# Nanobody changes at the surface of a bacterial DUF2200 protein

Target, a bacterial DUF2200 domain-containing protein: MAGHRIFGMSFASIYPLYVTKVERKGRTTDELDQVIGWLTGYDDAGLAQALADEITLEEFFDRAPAWNPNASLITGVICGVRVEDIEDPLMQKIRYLDKLVDEVARGKKMTSILRGETAAAS

Starting binder, a 124-residue nanobody: QVQLVESVGGLVQPGDSLRLSCAASGPTDDTALYAWFRQVPGKEREFVSHIFSTGGTYYADSVEGRFTISRDSAKRTVYLQMNTLAPEDTAAYYCAAQSLDEFPIGFSEKDFSWGQGTLVTVSS

Here is the predicted structure of the unmutated complex.
Amino acid sequence: MAGHRIFGMSFASIYPLYVTKVERKGRTTDELDQVIGWLTGYDDAGLAQALADEITLEEFFDRAPAWNPNASLITGVICGVRVEDIEDPLMQKIRYLDKLVDEVARGKKMTSILRGETAAAS
Amino acid sequence: QVQLVESVGGLVQPGDSLRLSCAASGPTDDTALYAWFRQVPGKEREFVSHIFSTGGTYYADSVEGRFTISRDSAKRTVYLQMNTLAPEDTAAYYCAAQSLDEFPIGFSEKDFSWGQGTLVTVSS
């Protein structure tokens, strides 16, 4: 598959859906942004700029300021597919974020979600 | 589970327009997106368009510029305005929806709720 139709969609069209998904489960936008930052290196200003510029999903992940090497510790099923088995690098990055957001919505502890972090808070 | 009912399709001439609607009913609206797919007999179902609950739209290359997806939140209804119809647009058209609970960015179409489909025929 040359490219999935979502690669050209703006991240700004997706982010509010992620906000709704986590907030309806009692989690916060701060926790969502923390997951995004952990995975991609976007801080609050960088994320706000990406949303304002309406950059595509492809651009969002290509321009990630500091991709977390511990992303490879993210395993498990999302959308019926194990994320560690995904061959397309861009799709895999998208699914990594999907998996982390789903874990936030399911109520997992942030220390478990942010793989490889020191357990300073526990 | 959301239930989807498409409007009656039709038989039209090349160059004509037709508007399909899809009424959603059931539990509280927690839908992340609505979509239209179509299927020509003997072929796989193909993507036509989707609209996120937040308003973002996307179209297959074959329909971009001719078709417009929209929604009316108050009526819980999604529309597909099809302009400049051609014989290759002849197909059964299906409305689909995906919930927020199952929504990831890369969404899996196997988890969609589907309407029954409605036939659109563009005569040659």
């Amino acid at each position: 598959m040359a490219g999935h139709r979502i690669f050209g969609m703006s991240f700004a069209s997706i982010y509010p859906l992620y906000v709704t998904k986590v907030e309806r489960k009692g989690r916060t936008t701060d926790e969502l942004d923390q997951v995004i930052g952990w995975l991609t290196g976007y801080d609050d200003a960088g994320l706000a700029q990406a949303l304002a510029d309406e950059i595509t999903l492809e651009e969002f992940f290509d321009r990630a300021p500091a991709w977390n090497p511990n992303a490879s510790l993210i395993t498990g099923v999302i959308c019926g597919v194990r994320v560690e088995d995904i061959e397309d690098p861009l799709m895999q990055k998208i699914r990594y974020l999907d998996k982390l957001v789903d874990e936030v919505a399911r109520g997992k502890k942030m220390t478990s979600i942010l793989r490889g972090e020191t357990a300073a808070a526990s | 589970q959301v239930q989807l009912v498409e409007s009656v399709g039709g038989l039209v001439q090349p160059g004509d327009s037709l508007r399909l609607s899809c009424a959603a009913s059931g539990p509280t609206d927690d839908t992340a997106l609505y979509a239209w797919f179509r299927q020509v007999p003997g072929k796989e179902r193909e993507f036509v368009s989707h609209i996120f609950s937040t308003g973002g739209t996307y179209y297959a290359d074959s329909v971009e510029g001719r078709f417009t997806i929209s929604r009316d939140s108050a009526k819980r209804t999604v529309y597909l305005q099809m302009n400049t119809l051609a014989p290759e647009d002849t197909a059964a058209y299906y409305c689909a929806a995906q919930s927020l609970d199952e929504f990831p960015i890369g969404f899996s179409e196997k988890d969609f709720s589907w309407g029954q489909g409605t036939l659109v025929t563009v005569s040659s």

Numbering is sequential along each chain, rather than by an antibody scheme. The site is largely helical. Target I6, M9, I14, L17, Y18, L57 and I94 offer nonpolar surface, accompanied by basic R5, K21, R24 and K25, acidic D98 and a loop carrying C79. The binder meets it with CDR2, CDR3 and framework F47.

All structures and binding effects here are computed, not measured, and may be mistaken. Each mutant is built on the best design so far and compared with it, and changes carry forward only where stated.

## Y58R/D101L

Binder Y58 in CDR2 rests on target R5 and M9, while D101 in CDR3 forms salt bridges with target R24 and K25. The mutant is predicted to be a much looser binder than the best design so far. No reliable pose emerges. Placing arginine near target R5 and removing an acid from a basic patch are both plausible causes.

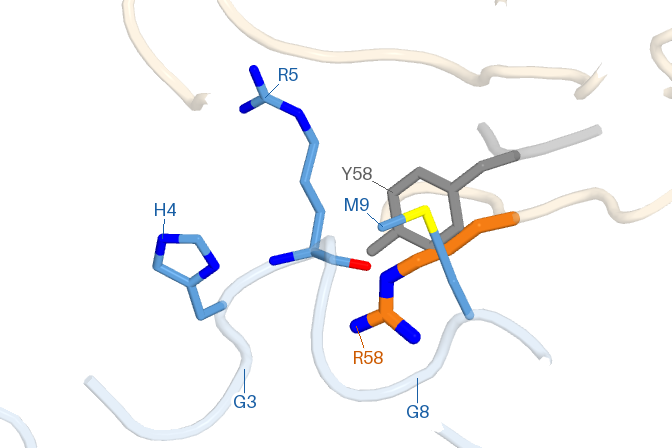
Y58R near target R5 and M9, with the old side chain gray, the new one orange and target residues blue. In every panel, a dashed line is a polar contact in that particular model; a bond that most other predictions lack is treated as absent in the text.

## L100Q/I105V

In CDR3, L100 lies against target T20 and R24. I105 contacts target I14, Y18, L57, I94 and D98, and its backbone hydrogen-bonds to D98. These changes seem to hurt predicted binding. Q100 keeps the same neighbors, but V105 packs only against target I14, and its backbone bond moves to R95. Valine is probably too short to fill this hydrophobic pocket, although glutamine may also contribute.

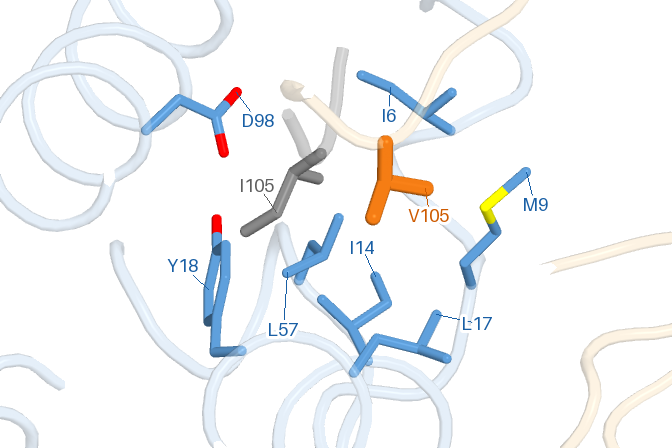
I105V among target I14, Y18, L57 and D98.

## T54D/E109D

Binder T54 in CDR2 touches target L17, and E109 in CDR3 pairs with target R5. The mutant is a weaker predicted hit than the best design so far. D54 only grazes target P16, D109 has no stable partner, and binder I105 stops packing against target D98. The shorter acid likely cannot reach R5, and a charge may suit the L17 surface poorly.

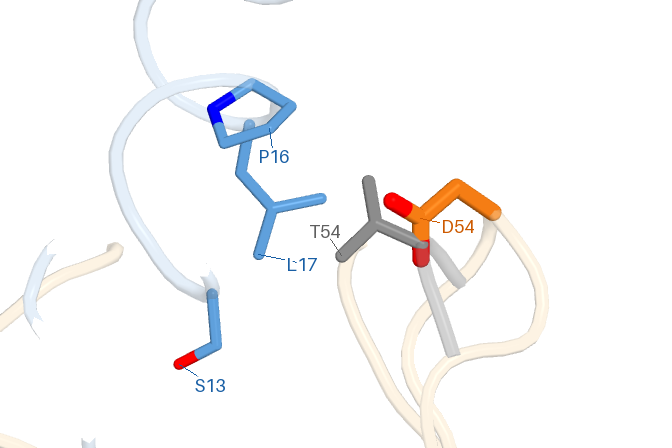
T54D beside target S13, P16 and L17.

## D30Y/A32L/G106N

In CDR1, D30 skims target R24 and A32 skims L17. G106 in CDR3 lightly touches target H4, I6, I94, R95 and D98. Together the changes seem to diminish computed affinity. Y30, L32 and N106 settle against target R24, L17 and C79, respectively, but binder F103 leaves target I14, L17 and K21 for I78 and C79. The added bulk may displace CDR3 from a better position.

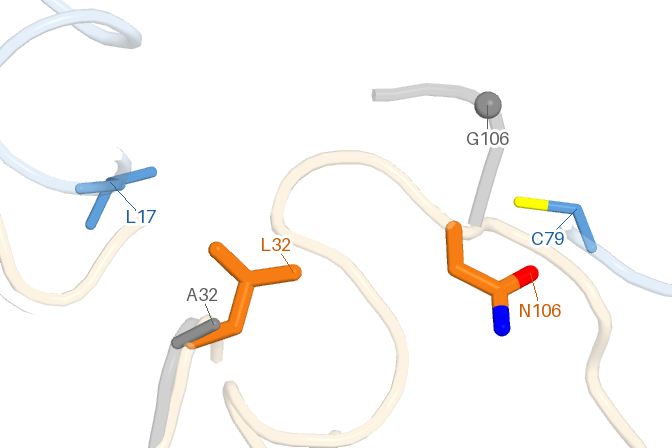
G106N and A32L with target C79 and L17, the old binder overlaid on the new pose.

## D30S/P104V/F107L

Binder D30 is marginal at target R24, P104 lies on target C79 and D98, and F107 covers target I6 and M9. If tested, this mutant is expected to come out about level with the best design so far. S30 stays marginal, V104 adds target I78, and L107 merely brushes target R5. Gains and losses may cancel, or these side chains may matter little in this pose.

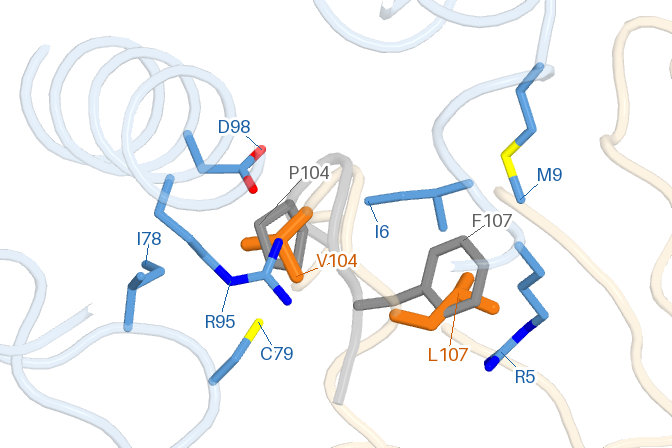
P104V and F107L near target R5, I6, M9, I78, C79 and D98.

## F52V/T54Y/G106V

Binder F52 in CDR2 covers target M9, I14 and L17, T54 touches L17, and G106 makes only glancing contacts. The result is modelled as a looser binder than the best design so far. Y54 lies along target P16, L17 and T20, hydrogen-bonding to T20, and V106 reaches target I6, M91 and R95. V52, however, scarcely meets the target, so losing the aromatic ring may outweigh those additions.

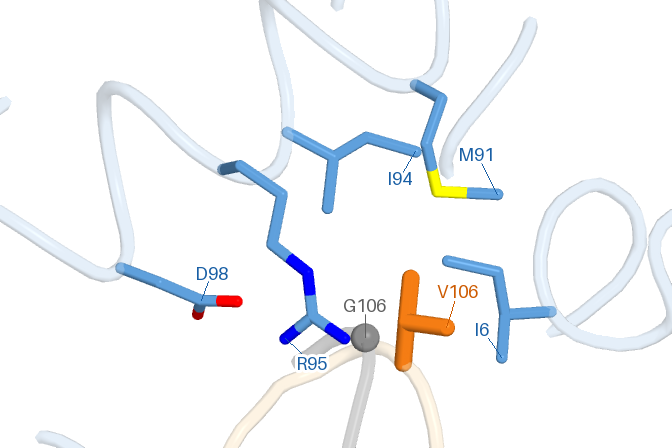
G106V among target I6, M91, I94, R95 and D98.

## D30Y/T54Y

Binder D30 sits at the fringe of target R24, and T54 against target L17. This pair seems to matter little for predicted binding. Y30 packs against R24, while Y54 contacts target S13, P16 and L17 and hydrogen-bonds to the S13 backbone. Both positions apparently tolerate a ring without profiting, which suggests that the accompanying changes explain the earlier losses with these tyrosines.

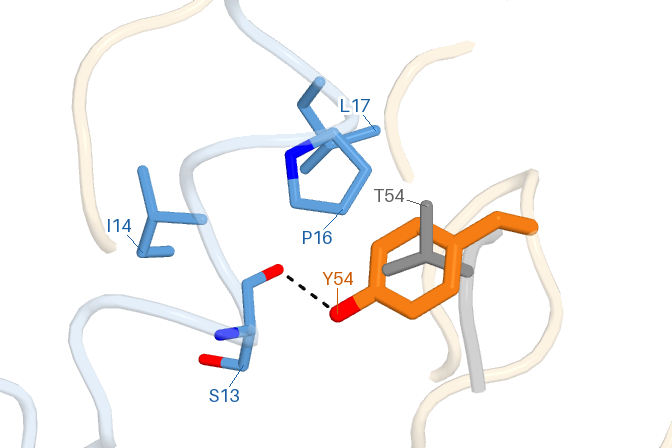
T54Y beside target S13, I14, P16 and L17.

## F52E/I105Q/S108V

Binder F52 covers target M9, I14 and L17, I105 fills the pocket at target Y18, L57 and I94, and S108 touches target C79. The mutant is a far weaker predicted hit than the best design so far. Its placement on the target is uncertain. Glutamate and glutamine are costly to bury against nonpolar surface, a likely explanation, though the effect of V108 cannot be separated.

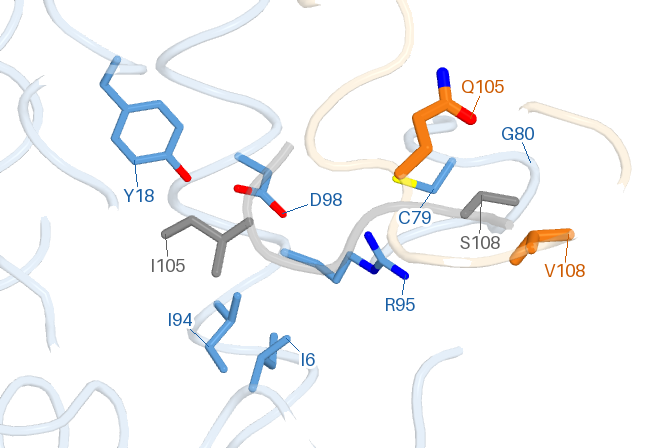
I105Q and S108V near target Y18, C79, I94 and D98, the mutant overlaid on the earlier design's pose.

## L100S/G106Y

Binder L100 rests on target T20 and R24, and G106 lies loosely near target I6 and R95. The changes seem to lower predicted affinity. S100 makes only faint contact. Y106 packs against target I6 and M9, while binder I105 loses target I14, Y18 and L57. The large ring may pull its neighbor out of the pocket, and serine offers little nonpolar surface.

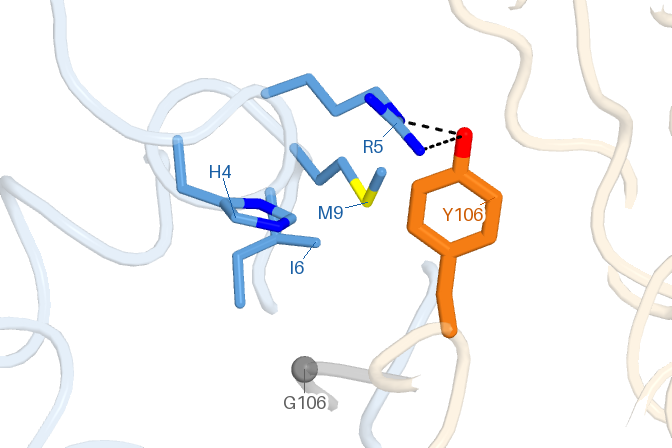
G106Y near target H4, R5, I6 and M9, the old binder overlaid on the new pose.

## Y58H/D101E/F103K

Binder Y58 contacts target R5 and M9, and D101 pairs with target R24 and K25. F103 packs against target I14 and L17, with a backbone hydrogen bond to K21. This mutant is expected to come out far behind the best design so far. No dependable complex is obtained. Lysine on a hydrophobic patch beside target K21 is a plausible liability, but either other change could contribute.

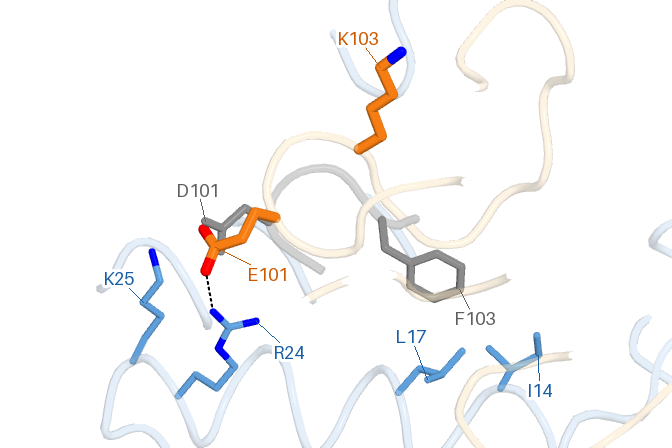
D101E and F103K near target I14, L17, R24 and K25.

## L100I/P104A

Binder L100 contacts target T20 and R24, and P104 contacts target C79 and D98. The mutant is predicted to be a tighter binder than the best design so far, and both changes carry forward. I100 extends its packing to target L17 and K21, while A104 retains only D98. Isoleucine's branching may fit the helix better, or removing proline may let CDR3 settle.

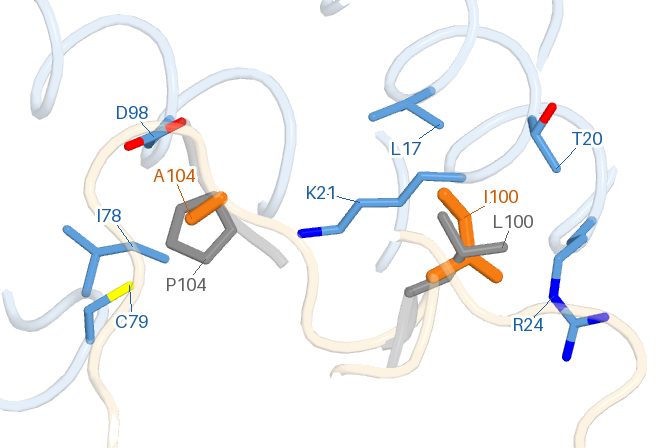
L100I and P104A with target L17, T20, K21, R24, C79 and D98.

## F52L/Y58T/F103E

Binder F52 covers target M9, I14 and L17. Y58 touches target M9 and hydrogen-bonds to the S10 backbone, and F103 now packs against target I14, L17 and Y18. These changes appear to hurt modelled binding. L52 loses I14, T58 makes little contact, and E103 turns toward target I78 and C79, though it keeps its backbone bond to K21. Binder I105 also loses target I14, L57 and I94, suggesting that the aromatic rings help seat the hydrophobic core.

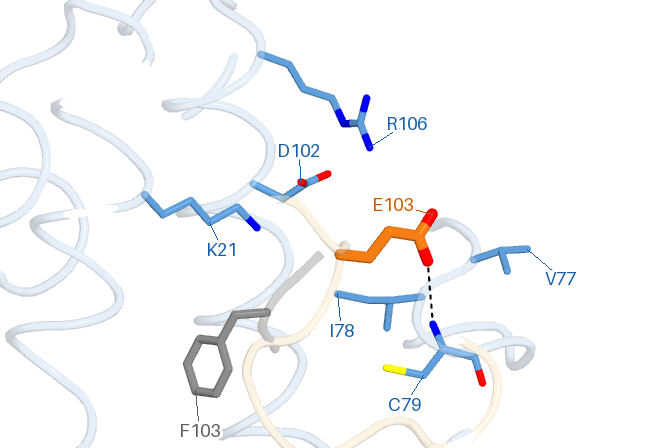
F103E near target K21, I78 and C79, the old binder overlaid on the new pose.

## S53R/F103Y/G106L

Binder S53 in CDR2 brushes target L17, F103 lies on target I14, L17 and Y18, and the G106 backbone hydrogen-bonds to target R95 and D98. The mutant is a weaker predicted hit than the best design so far. Y103 preserves the ring's contacts, R53 packs against L17, and L106 keeps its bonds while packing against target I6, M91, I94 and R95. Binder T54 and S108 lose their contacts, but the interface offers no clear explanation.

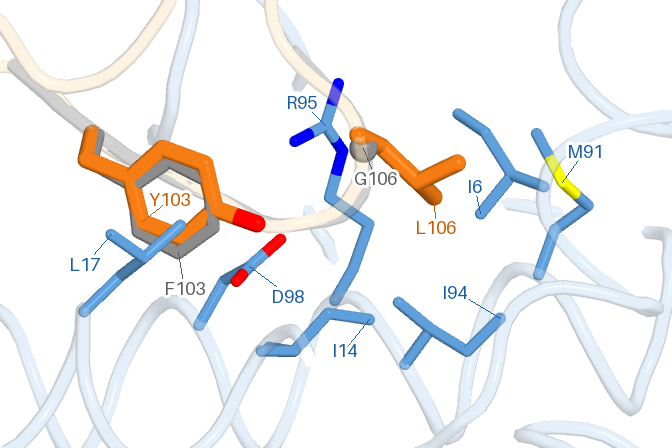
G106L and F103Y with target I6, I14, L17, M91, I94 and R95.

## E102P/S108L

In CDR3, E102 barely reaches target K21, and S108 touches target C79. The pair seems to diminish computed affinity sharply. The mutant has no well-defined pose. Proline may distort the loop ahead of binder F103, or leucine may crowd the target's C79 loop.

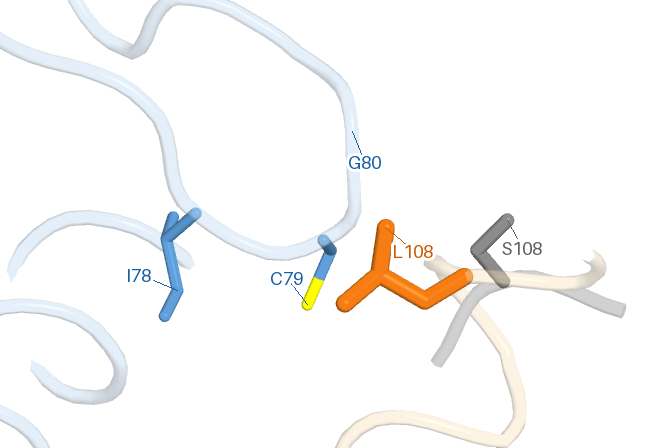
S108L beside target I78, C79 and G80.

## E102R/G106P/F107L

Binder E102 is marginal at target K21, the G106 backbone bonds to target R95 and D98, and F107 now rests on target R5. This mutant is expected to come out ahead of the best design so far, and all three changes carry forward.

R102 remains marginal, and P106 packs against target I6. L107 nestles among target H4, I6, M91, I94 and R95, with a backbone hydrogen bond to H4. Binder I105 gains a backbone bond to R95, and binder D111 replaces S108 at target C79. F107L made little contact in the earlier mutant, so proline may shape the loop to present leucine here, although no mutant isolates this.

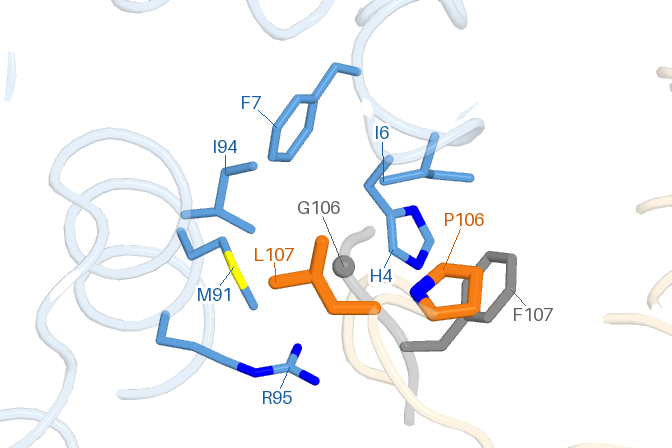
F107L and G106P among target H4, I6, M91, I94 and R95, the old binder overlaid on the new pose.

## D29F/Y58N/K110S

Binder D29 in CDR1 has no stable target contact, Y58 rests on target M9, and K110 in CDR3 grazes target C79. The result is modelled as a much looser binder than the best design so far. No credible pose is found. Only Y58 had substantial contact, which points to the loss of its ring, but the other changes could alter loop shape.

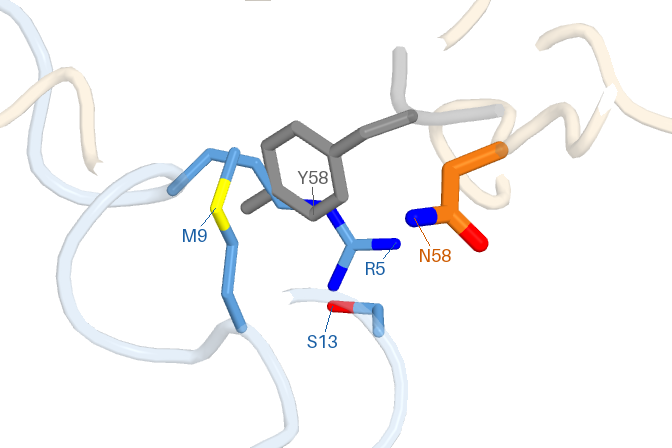
Y58N near target R5, M9 and S13.

## F52L/Y58N/A104S

Binder F52 spans target M9, S13, I14 and L17, Y58 touches M9, and A104 touches target D98. These changes seem to hurt predicted binding greatly. N58 contacts target R5 and M9, and S104 hydrogen-bonds to target R95. However, L52 misses I14, binder I100 loses target L17, and binder D111 leaves target C79. The smaller CDR2 side chains probably cover the nonpolar surface less well.

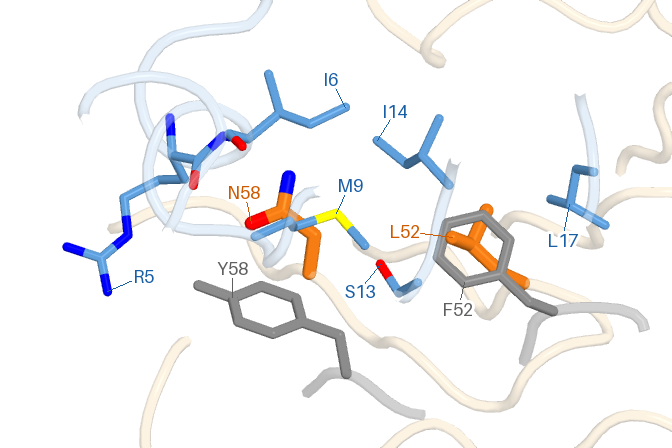
F52L and Y58N with target R5, M9, S13, I14 and L17.

## H50W/F103V

Binder H50 in CDR2 touches target M9, while F103 packs against target I14, L17 and Y18 and bonds through its backbone to K21. The mutant is a far weaker predicted hit than the best design so far. W50 spreads over target R5, I6 and M9, but V103 shifts to target C79 and D98. New polar contacts, binder Y58 to target S13 and binder D111 to target R95, apparently cannot offset the vacated patch or possible crowding by tryptophan.

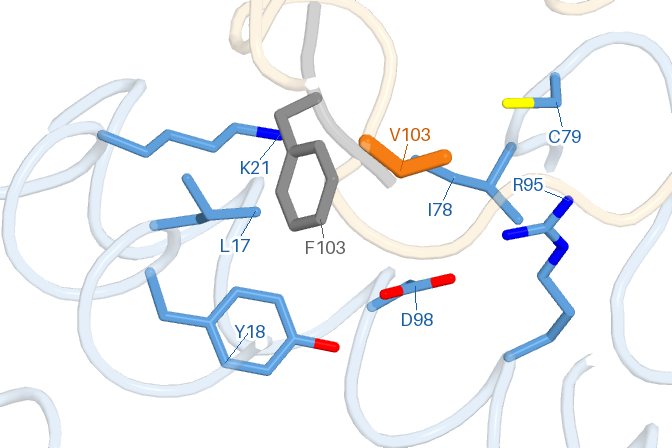
F103V near target L17, Y18, K21, C79 and D98.

## The final design

The best design overall carries L100I/E102R/P104A/G106P/F107L, all in CDR3. It is predicted to bind far better than the starting nanobody, with a confidently modelled interface.

Final sequence: QVQLVESVGGLVQPGDSLRLSCAASGPTDDTALYAWFRQVPGKEREFVSHIFSTGGTYYADSVEGRFTISRDSAKRTVYLQMNTLAPEDTAAYYCAAQSIDRFAIPLSEKDFSWGQGTLVTVSS

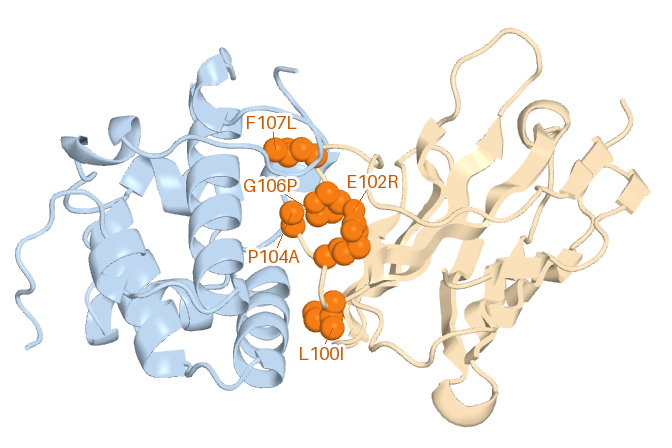
The final complex, with the target pale blue, the binder pale orange and side chains that differ from the start as orange spheres.

## What this target wants from a binder

The predictions favor a hydrophobic core built around binder I105, long enough to reach target Y18, L57 and I94, with backbone hydrogen bonds to target R95 and D98. They favor aromatic rings at binder 52 and 103 over target I14 and L17, and tyrosine at 58 against target M9. Isoleucine at 100 suits the target helix from L17 to R24 in the design that also has alanine at 104, and P106 with L107 covers target I6, M91 and I94. At the rim, binder D30 and D101 pair with target R24, and E109 reaches target R5.

Because every mutant combines changes, these assignments remain inferences. The predictions disfavor shrinking or adding charge to the core side chains and shortening E109. Mutants with asparagine, valine, leucine or tyrosine at 106, or valine or leucine at 108, also fare worse. Extra peripheral contacts, such as those of tyrosines at 30 and 54, bring no computed gain, so keeping the core seated takes priority.